# Designing a nanobody against an HPt domain-containing protein

Target, an HPt domain-containing protein from unclassified Betaproteobacteria: MIILHCYRSHRMPEAFETVVVPRELETLIPAFLANRGKELDALRAALAAANFTQLREIGHRMKGVGASYGFTRISSIGAQIESAARSLDRVALAGQIEAYAGHLRSVRVVYG

Starting nanobody, numbered sequentially along the chain: EVQLVESGGGLVQAGGSLRLSCVASGIKSDTLGIAWYRQPPGNERDWVATIALNRIYYADSVKGRFTVSRDNAKNTLYLQMNSLEPEDTATYYCWDEENGIWGQGTLVTVSS

A model of the two together, with the target as the first chain:
Amino acid sequence: MIILHCYRSHRMPEAFETVVVPRELETLIPAFLANRGKELDALRAALAAANFTQLREIGHRMKGVGASYGFTRISSIGAQIESAARSLDRVALAGQIEAYAGHLRSVRVVYG
Amino acid sequence: EVQLVESGGGLVQAGGSLRLSCVASGIKSDTLGIAWYRQPPGNERDWVATIALNRIYYADSVKGRFTVSRDNAKNTLYLQMNSLEPEDTATYYCWDEENGIWGQGTLVTVSS
């Protein structure tokens, strides 16, 4: 008897990443997120220019700023960008930069 | 116009203390934050600490030894550095997260 595996169309899950931010920082969050968008642009430009020093520096700053605002995923992505920049690993850098773009699109901030 | 000027660097013996100042002009009290970074000779710039509103975050390597404080009347951020080690030798910089601006830096040398 032959068992056939059929691929079915999967319903794409809604992927929201909830971040709990201290309430006293609420007024800063719109500007904080806008700066993450500028940071994403800078990462893309640095990769296109093969500027691994700048990629490492931006990744390192992402670690600190993520920690400061409670965005642990930003800190994690920053650490991976920093590591990939030290290794001159363009593929890993591109993957992490796109992961950052995805995170910024899907993040949902709550205050507590 | 945002400007950052660091001062207070100098030569100090291991185990000693030093206080750095960062005078910030044109920076609003509710900014995204100001950070201290340091660049050891021949090395990359590393995050030290960040203050955003009343929340302060430190790199693990300086926790318990370094303290950030702020004097809003003087538009000045301080970095109190205690129990200094030769590995703390670096040029120390302020960074304004909101505007992406570095100060000129102040050199700290810790002799053994």

All structures and binding effects here are computed, not measured.

## Step 1

Problem: How does the starting design respond to A52L/L53A/Y57D in CDR2?

Solution: Predicted binding is far weaker. Binder Leu52 adds target Leu25, Leu28 and Ser68 to alanine's contact with Tyr69. However, Ala53 loses leucine's packing against Leu25 and Leu28, and Asp57 only grazes Ser68, where tyrosine covered Ala67 and Ser68. The losses probably outweigh the gain.

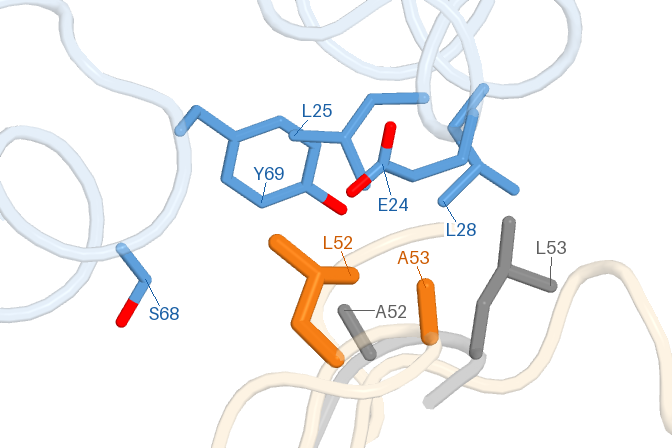
A52L/L53A near target Leu25, Leu28 and Tyr69, with old side chains gray, new ones orange and target residues blue. These views use one predicted model apiece and draw its polar contacts as dashes; the discussion ignores those that don't recur across predictions.

## Step 2

Problem: What follows from T31D/E97D, in CDR1 and CDR3?

Solution: The pair is expected to reduce affinity sharply, and no reliable complex emerges. In the starting design, binder Thr31 only brushes target Leu28, while Glu97 pairs with Arg36, hydrogen-bonds to Asn35 and touches Val65. Either change could be responsible.

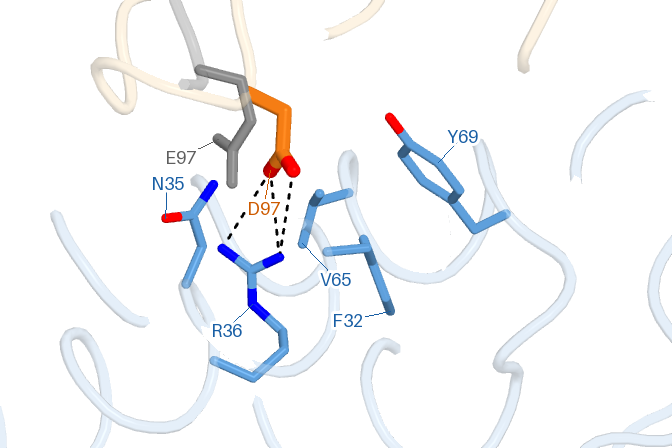
E97D with target Asn35, Arg36 and Val65.

## Step 3

Problem: What does N54R/E98N, in CDR2 and CDR3, do?

Solution: It underperforms badly in silico, leaving the binding mode uncertain. Originally, binder Asn54 has no consistent partner and Glu98 hydrogen-bonds through backbone to target Asn35. These contacts do not explain the drop.

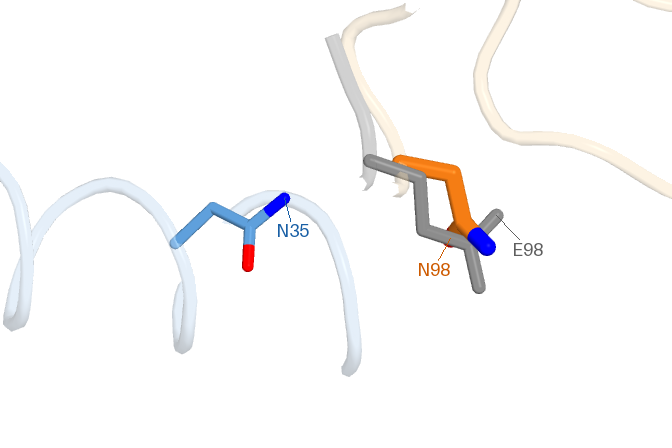
E98N beside target Asn35.

## Step 4

Problem: How does L32G/G100N, in CDR1 and CDR3, fare?

Solution: Predicted binding is much weaker, with no dependable placement. Glycine removes the binder side chain that rested against target Leu28, Ala31, Phe32 and Asn35, while Gly100 had no regular contact. Uncompensated loss of packing is a possible cause.

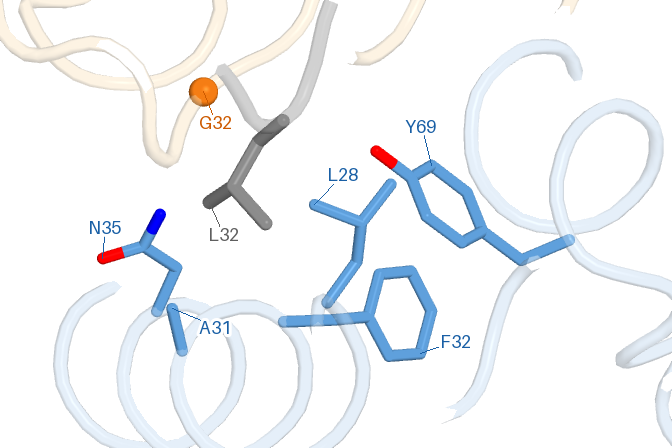
L32G with target Leu28, Ala31, Phe32 and Asn35.

## Step 5

Problem: What happens when L32G/A52L/E98N are combined?

Solution: The combination is expected to enhance affinity and becomes the current lead. Binder Gly32 only skims target Tyr69, but Leu52 fills in against Leu25, Leu28, Ser68 and Tyr69, plausibly replacing the lost hydrophobic cover. Asn98's amide adds a hydrogen bond to target Asn35, and binder Tyr57 gains one to Ser68's backbone. Each change appeared earlier in a losing variant, so context matters.

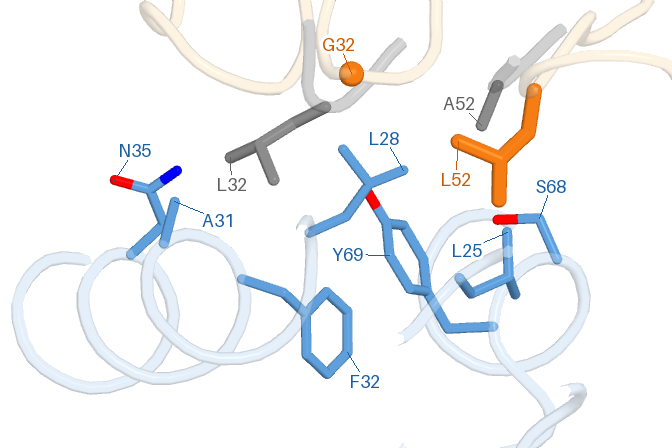
L32G/A52L with target Leu25, Leu28, Phe32 and Tyr69.

## Step 6

Problem: What does adding N54R/G100N to the current lead do?

Solution: Predicted binding is stronger, and both changes are kept. Neither binder position had a regular partner; now Arg54 grazes target Glu24 and Asn100 grazes Arg61. Arginine may suit the nearby negative charge, but such faint contacts explain little.

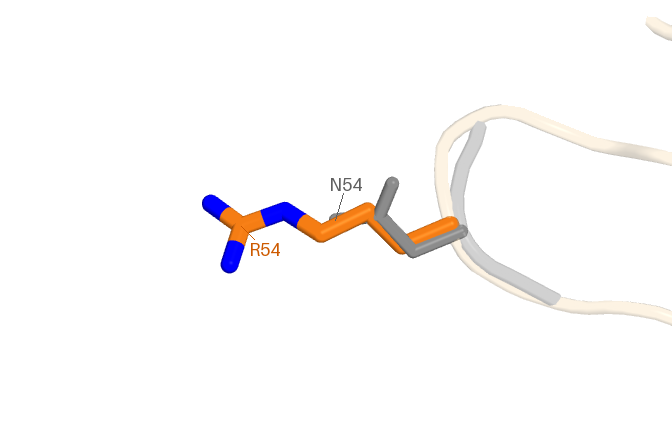
N54R, with no target residue close enough to draw.

## Step 7

Problem: How does L52F/R55K/Y57T in CDR2 compare with the current lead?

Solution: It falls far behind in silico. Binder Phe52 keeps target Leu25 and Tyr69 but trades Ser68 for Leu28. Lys55, though still positive, loses arginine's salt bridge to Glu24 and contact with Pro22. Thr57 hydrogen-bonds to Ser68 without tyrosine's packing. Preserving a charge or hydroxyl appears insufficient here.

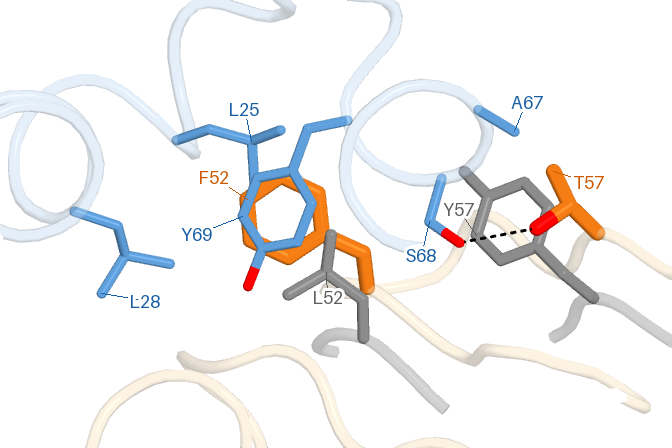
L52F/Y57T with target Leu25, Leu28, Ser68 and Tyr69.

## Step 8

Problem: What is the effect of K28I/D30N/Y57D, spanning CDR1 and CDR2?

Solution: A large reduction in affinity is expected. Binder position 28 stays out of contact, and position 30 still just brushes target Leu28. Asp57 gives up both tyrosine's packing against Ser68 and its hydrogen bond to that backbone, making it the likeliest cause.

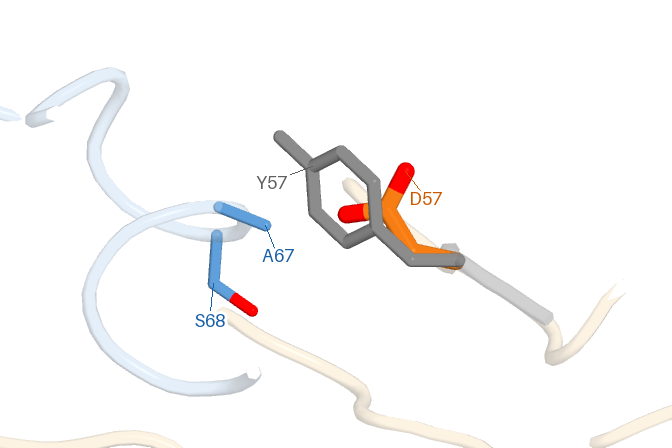
Y57D beside target Ala67 and Ser68.

## Step 9

Problem: Where does L52V/R55L in CDR2 leave predicted binding?

Solution: It is weaker than for the current lead. The shorter binder Val52 retains target Leu25 and Tyr69 but misses Ser68. Leu55 lies against Pro22 and Leu25 yet cannot pair with Glu24. The added nonpolar contact apparently does not repay these losses.

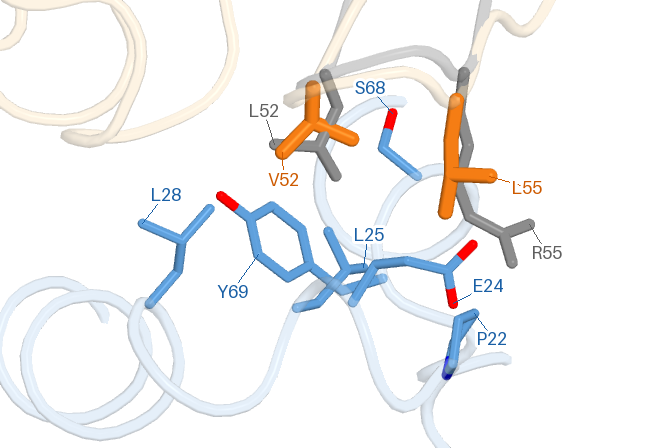
L52V/R55L with target Pro22, Glu24, Leu25 and Ser68.

## Step 10

Problem: How does the current lead take L53V/E97D, in CDR2 and CDR3?

Solution: Predicted binding is far weaker. Binder Val53 holds target Leu25 but loses Leu28. Asp97 keeps the Arg36 salt bridge while shedding glutamate's contacts with Val65 and Tyr69, including a hydrogen bond to the latter. Shortening both side chains may leave too much nonpolar surface uncovered.

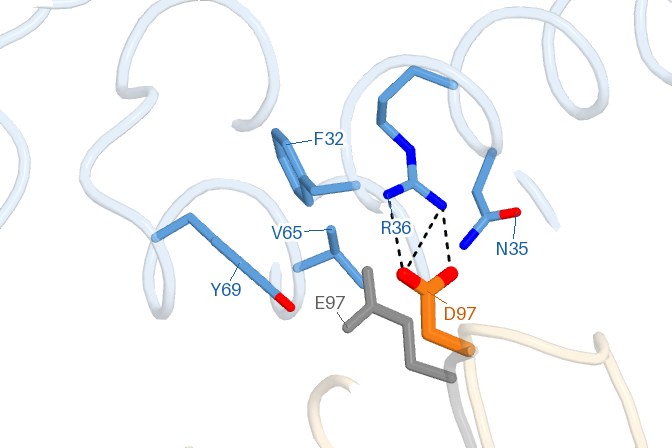
E97D with target Arg36, Val65 and Tyr69.

## Step 11

Problem: What comes of G32R/L52Y/N100D, one change in each CDR?

Solution: The variant underperforms heavily in silico and yields no trustworthy complex. In the current lead, binder Gly32 and Leu52 both border target Tyr69, so larger side chains might crowd each other. Asp100 adds negative charge where asparagine grazed Arg61, but its role cannot be separated.

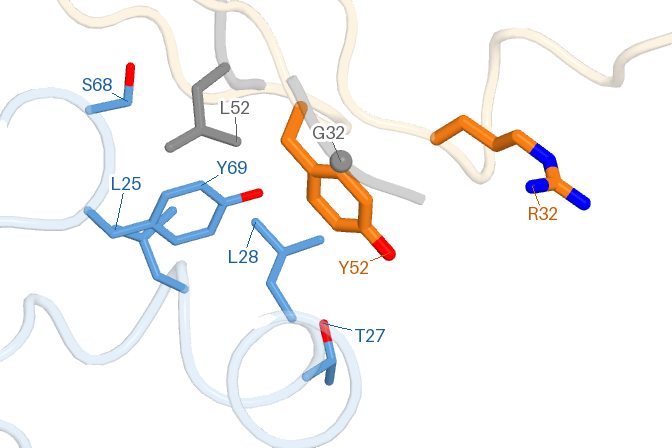
L52Y/G32R with target Leu25, Leu28 and Tyr69.

## Step 12

Problem: What does T50S/L53V/N100D, across CDR2 and CDR3, do?

Solution: It is expected to reduce affinity greatly. Binder Ser50 gains a hydrogen bond to target Ser68, Val53 keeps Leu25 and Leu28, and Asp100 loses a faint contact with Arg61. Elsewhere, binder Glu97 leaves target Val65 and Asn98 loses its backbone hydrogen bond to Asn35. The local contacts do not explain so large a drop.

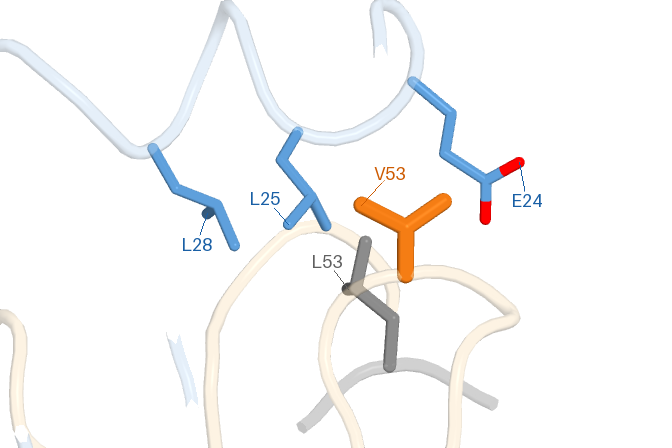
L53V with target Glu24, Leu25 and Leu28.

## Step 13

Problem: How does L53P/Y57L/W95Y, in CDR2 and CDR3, perform?

Solution: Predicted binding is much weaker, and the nanobody shifts on the target. Binder Pro53 trades target Leu28 for Ser68 and Tyr69, Leu57 moves from Ser68 to Arg61 and Gly64, and Tyr95 loses tryptophan's contacts with Arg61 and Val65. Framework Glu44 also parts from target Arg56. The replaced side chains may jointly set the orientation.

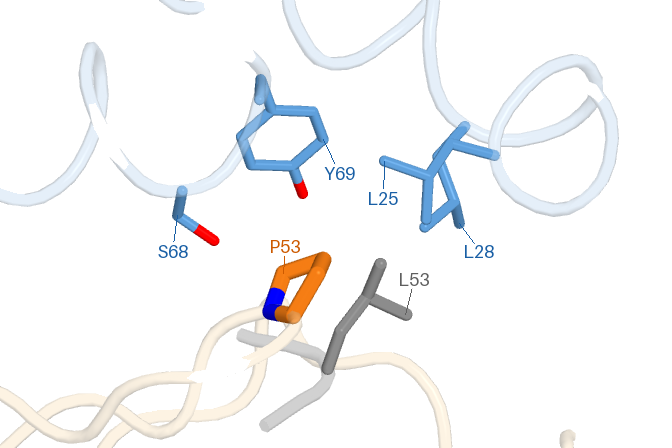
L53P with target Leu25, Leu28, Ser68 and Tyr69, the old binder laid onto the new pose.

## Step 14

Problem: What results from L52I/E97A/N98S, in CDR2 and CDR3?

Solution: Affinity is expected to fall steeply, and the binding mode is unresolved. Binder Ala97 cannot make glutamate's salt bridge to target Arg36, Ser98 lacks the amide that met Asn35, and Ile52 changes the branching beside Leu25 and Tyr69. Any of these could contribute.

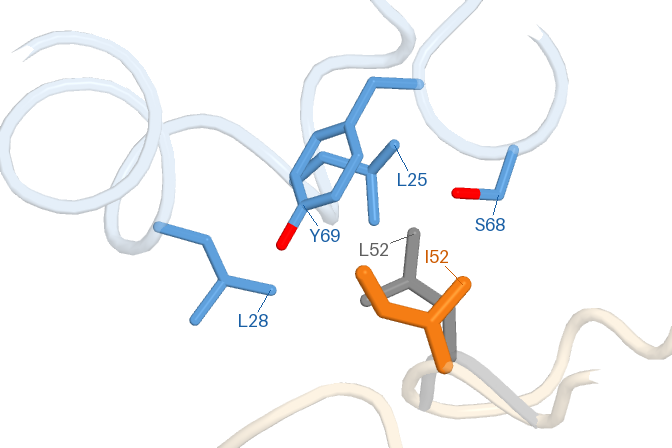
L52I with target Leu25, Ser68 and Tyr69, the variant laid onto the earlier design's pose.

## Step 15

Problem: How does Y57L/E97L, placing leucines in CDR2 and CDR3, compare?

Solution: It underperforms in silico by a wide margin. Binder Leu57 still touches target Ser68 and Leu97 still touches Val65, but the hydrogen bonds to Ser68 and Tyr69 and the salt bridge to Arg36 disappear. Binder Arg55 also loses target Glu24. Nonpolar contact alone seems a poor substitute.

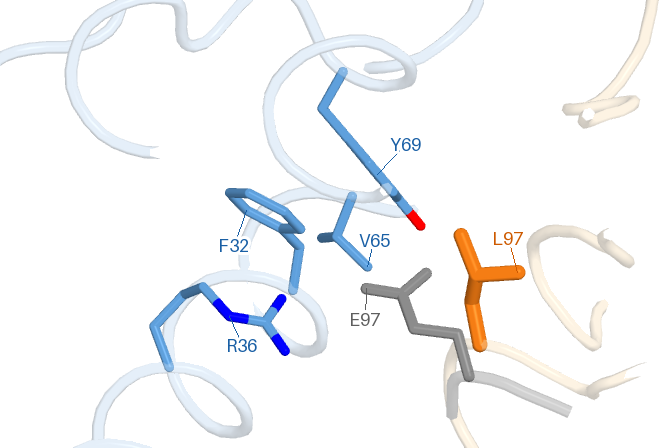
E97L with target Arg36, Val65 and Tyr69.

## Step 16

Problem: What does G33L/E97D, in CDR1 and CDR3, do to the current lead?

Solution: It outperforms in silico and becomes the current lead. Binder Leu33 settles against target Val65 and Tyr69, where glycine only grazed Tyr69. Asp97 releases Tyr69 but keeps Arg36 and Val65, and framework Asp46 gains a hydrogen bond to target His60. Leucine may cover what the shorter acid vacates, which would fit E97D's poorer showing without it in steps 2 and 10.

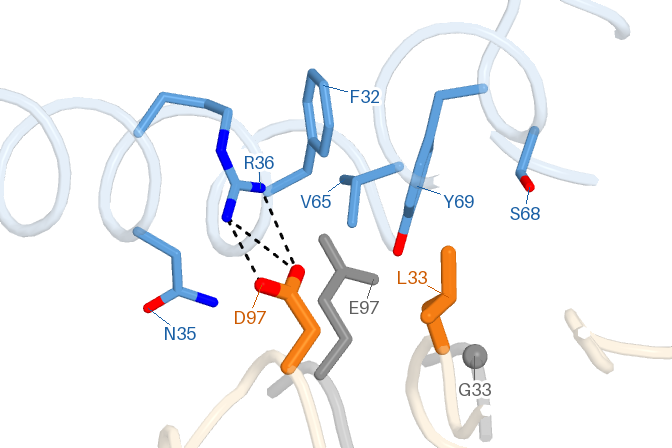
E97D/G33L with target Arg36, Val65 and Tyr69.

## Step 17

Problem: What is the effect of L33I/T50V, in CDR1 and CDR2?

Solution: The pair is expected to reduce affinity. Binder Ile33 keeps target Val65 and Tyr69, while Val50 touches Gly64 where threonine brushed Ser68. Binder Asp97 loses Val65, hinting at a poorer local fit, though the cause is unclear.

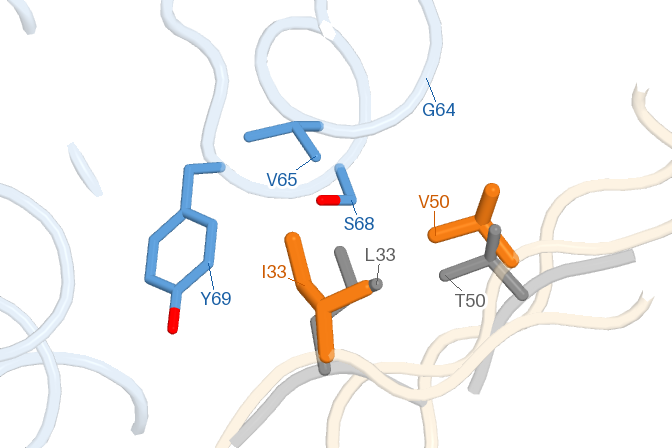
L33I/T50V with target Gly64, Val65, Ser68 and Tyr69.

## Step 18

Problem: How does L52Y/Y57F in CDR2 fare?

Solution: Predicted binding is far weaker. Binder Tyr52 leaves target Leu25 and Ser68 for Leu28 and Phe32, hydrogen-bonding to Leu28's backbone. Phe57 touches Ser68 and Tyr69 but lacks the hydroxyl that bonded to Ser68's backbone. Binder Leu33 loses target Tyr69 and Arg55 loses Glu24, suggesting that the new contacts displace better ones.

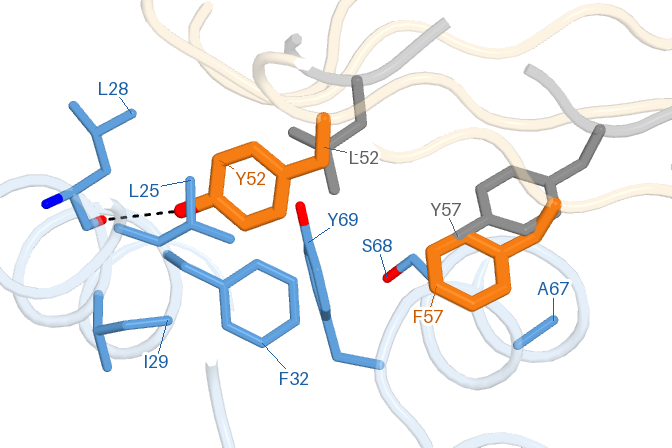
L52Y/Y57F with target Leu28, Phe32, Ser68 and Tyr69.

## The final design and what the target wants

The best design, from step 16, carries L32G/G33L/A52L/N54R/E97D/E98N/G100N. Its modelled interface is confident, and its predicted binding is far stronger than the starting design's.

Final sequence: EVQLVESGGGLVQAGGSLRLSCVASGIKSDTGLIAWYRQPPGNERDWVATILLRRIYYADSVKGRFTVSRDNAKNTLYLQMNSLEPEDTATYYCWDDNNNIWGQGTLVTVSS

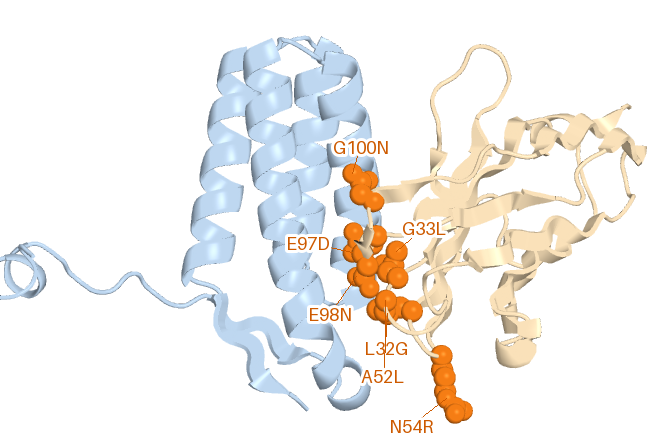
The final complex, with the target pale blue, the binder pale orange and changed side chains as orange spheres.

Every step combines changes, so preferences at single positions are inferences. The predictions favor leucines at binder positions 33, 52 and 53, covering the target's helical patch of Leu25, Leu28, Val65 and Tyr69, with glycine at binder position 32.

Around that patch, they favor matched polar partners: binder Arg55 for target Glu24, Tyr57's ring and hydroxyl for Ser68, Asn98 for Asn35, and an acid at 97 for Arg36, with aspartate favored only alongside Leu33. Binder Trp95 covers target Arg61 and Val65. The framework contacts, never varied, come from Glu44 against target Arg56 and Arg86, and from Tyr37, Asp46, Trp47 and Trp102 around target His60 and Arg61.

The predictions disfavor variants that put an aromatic at binder position 52, shorten Leu53, remove the charge at 97, or replace Arg55, Tyr57 or Trp95.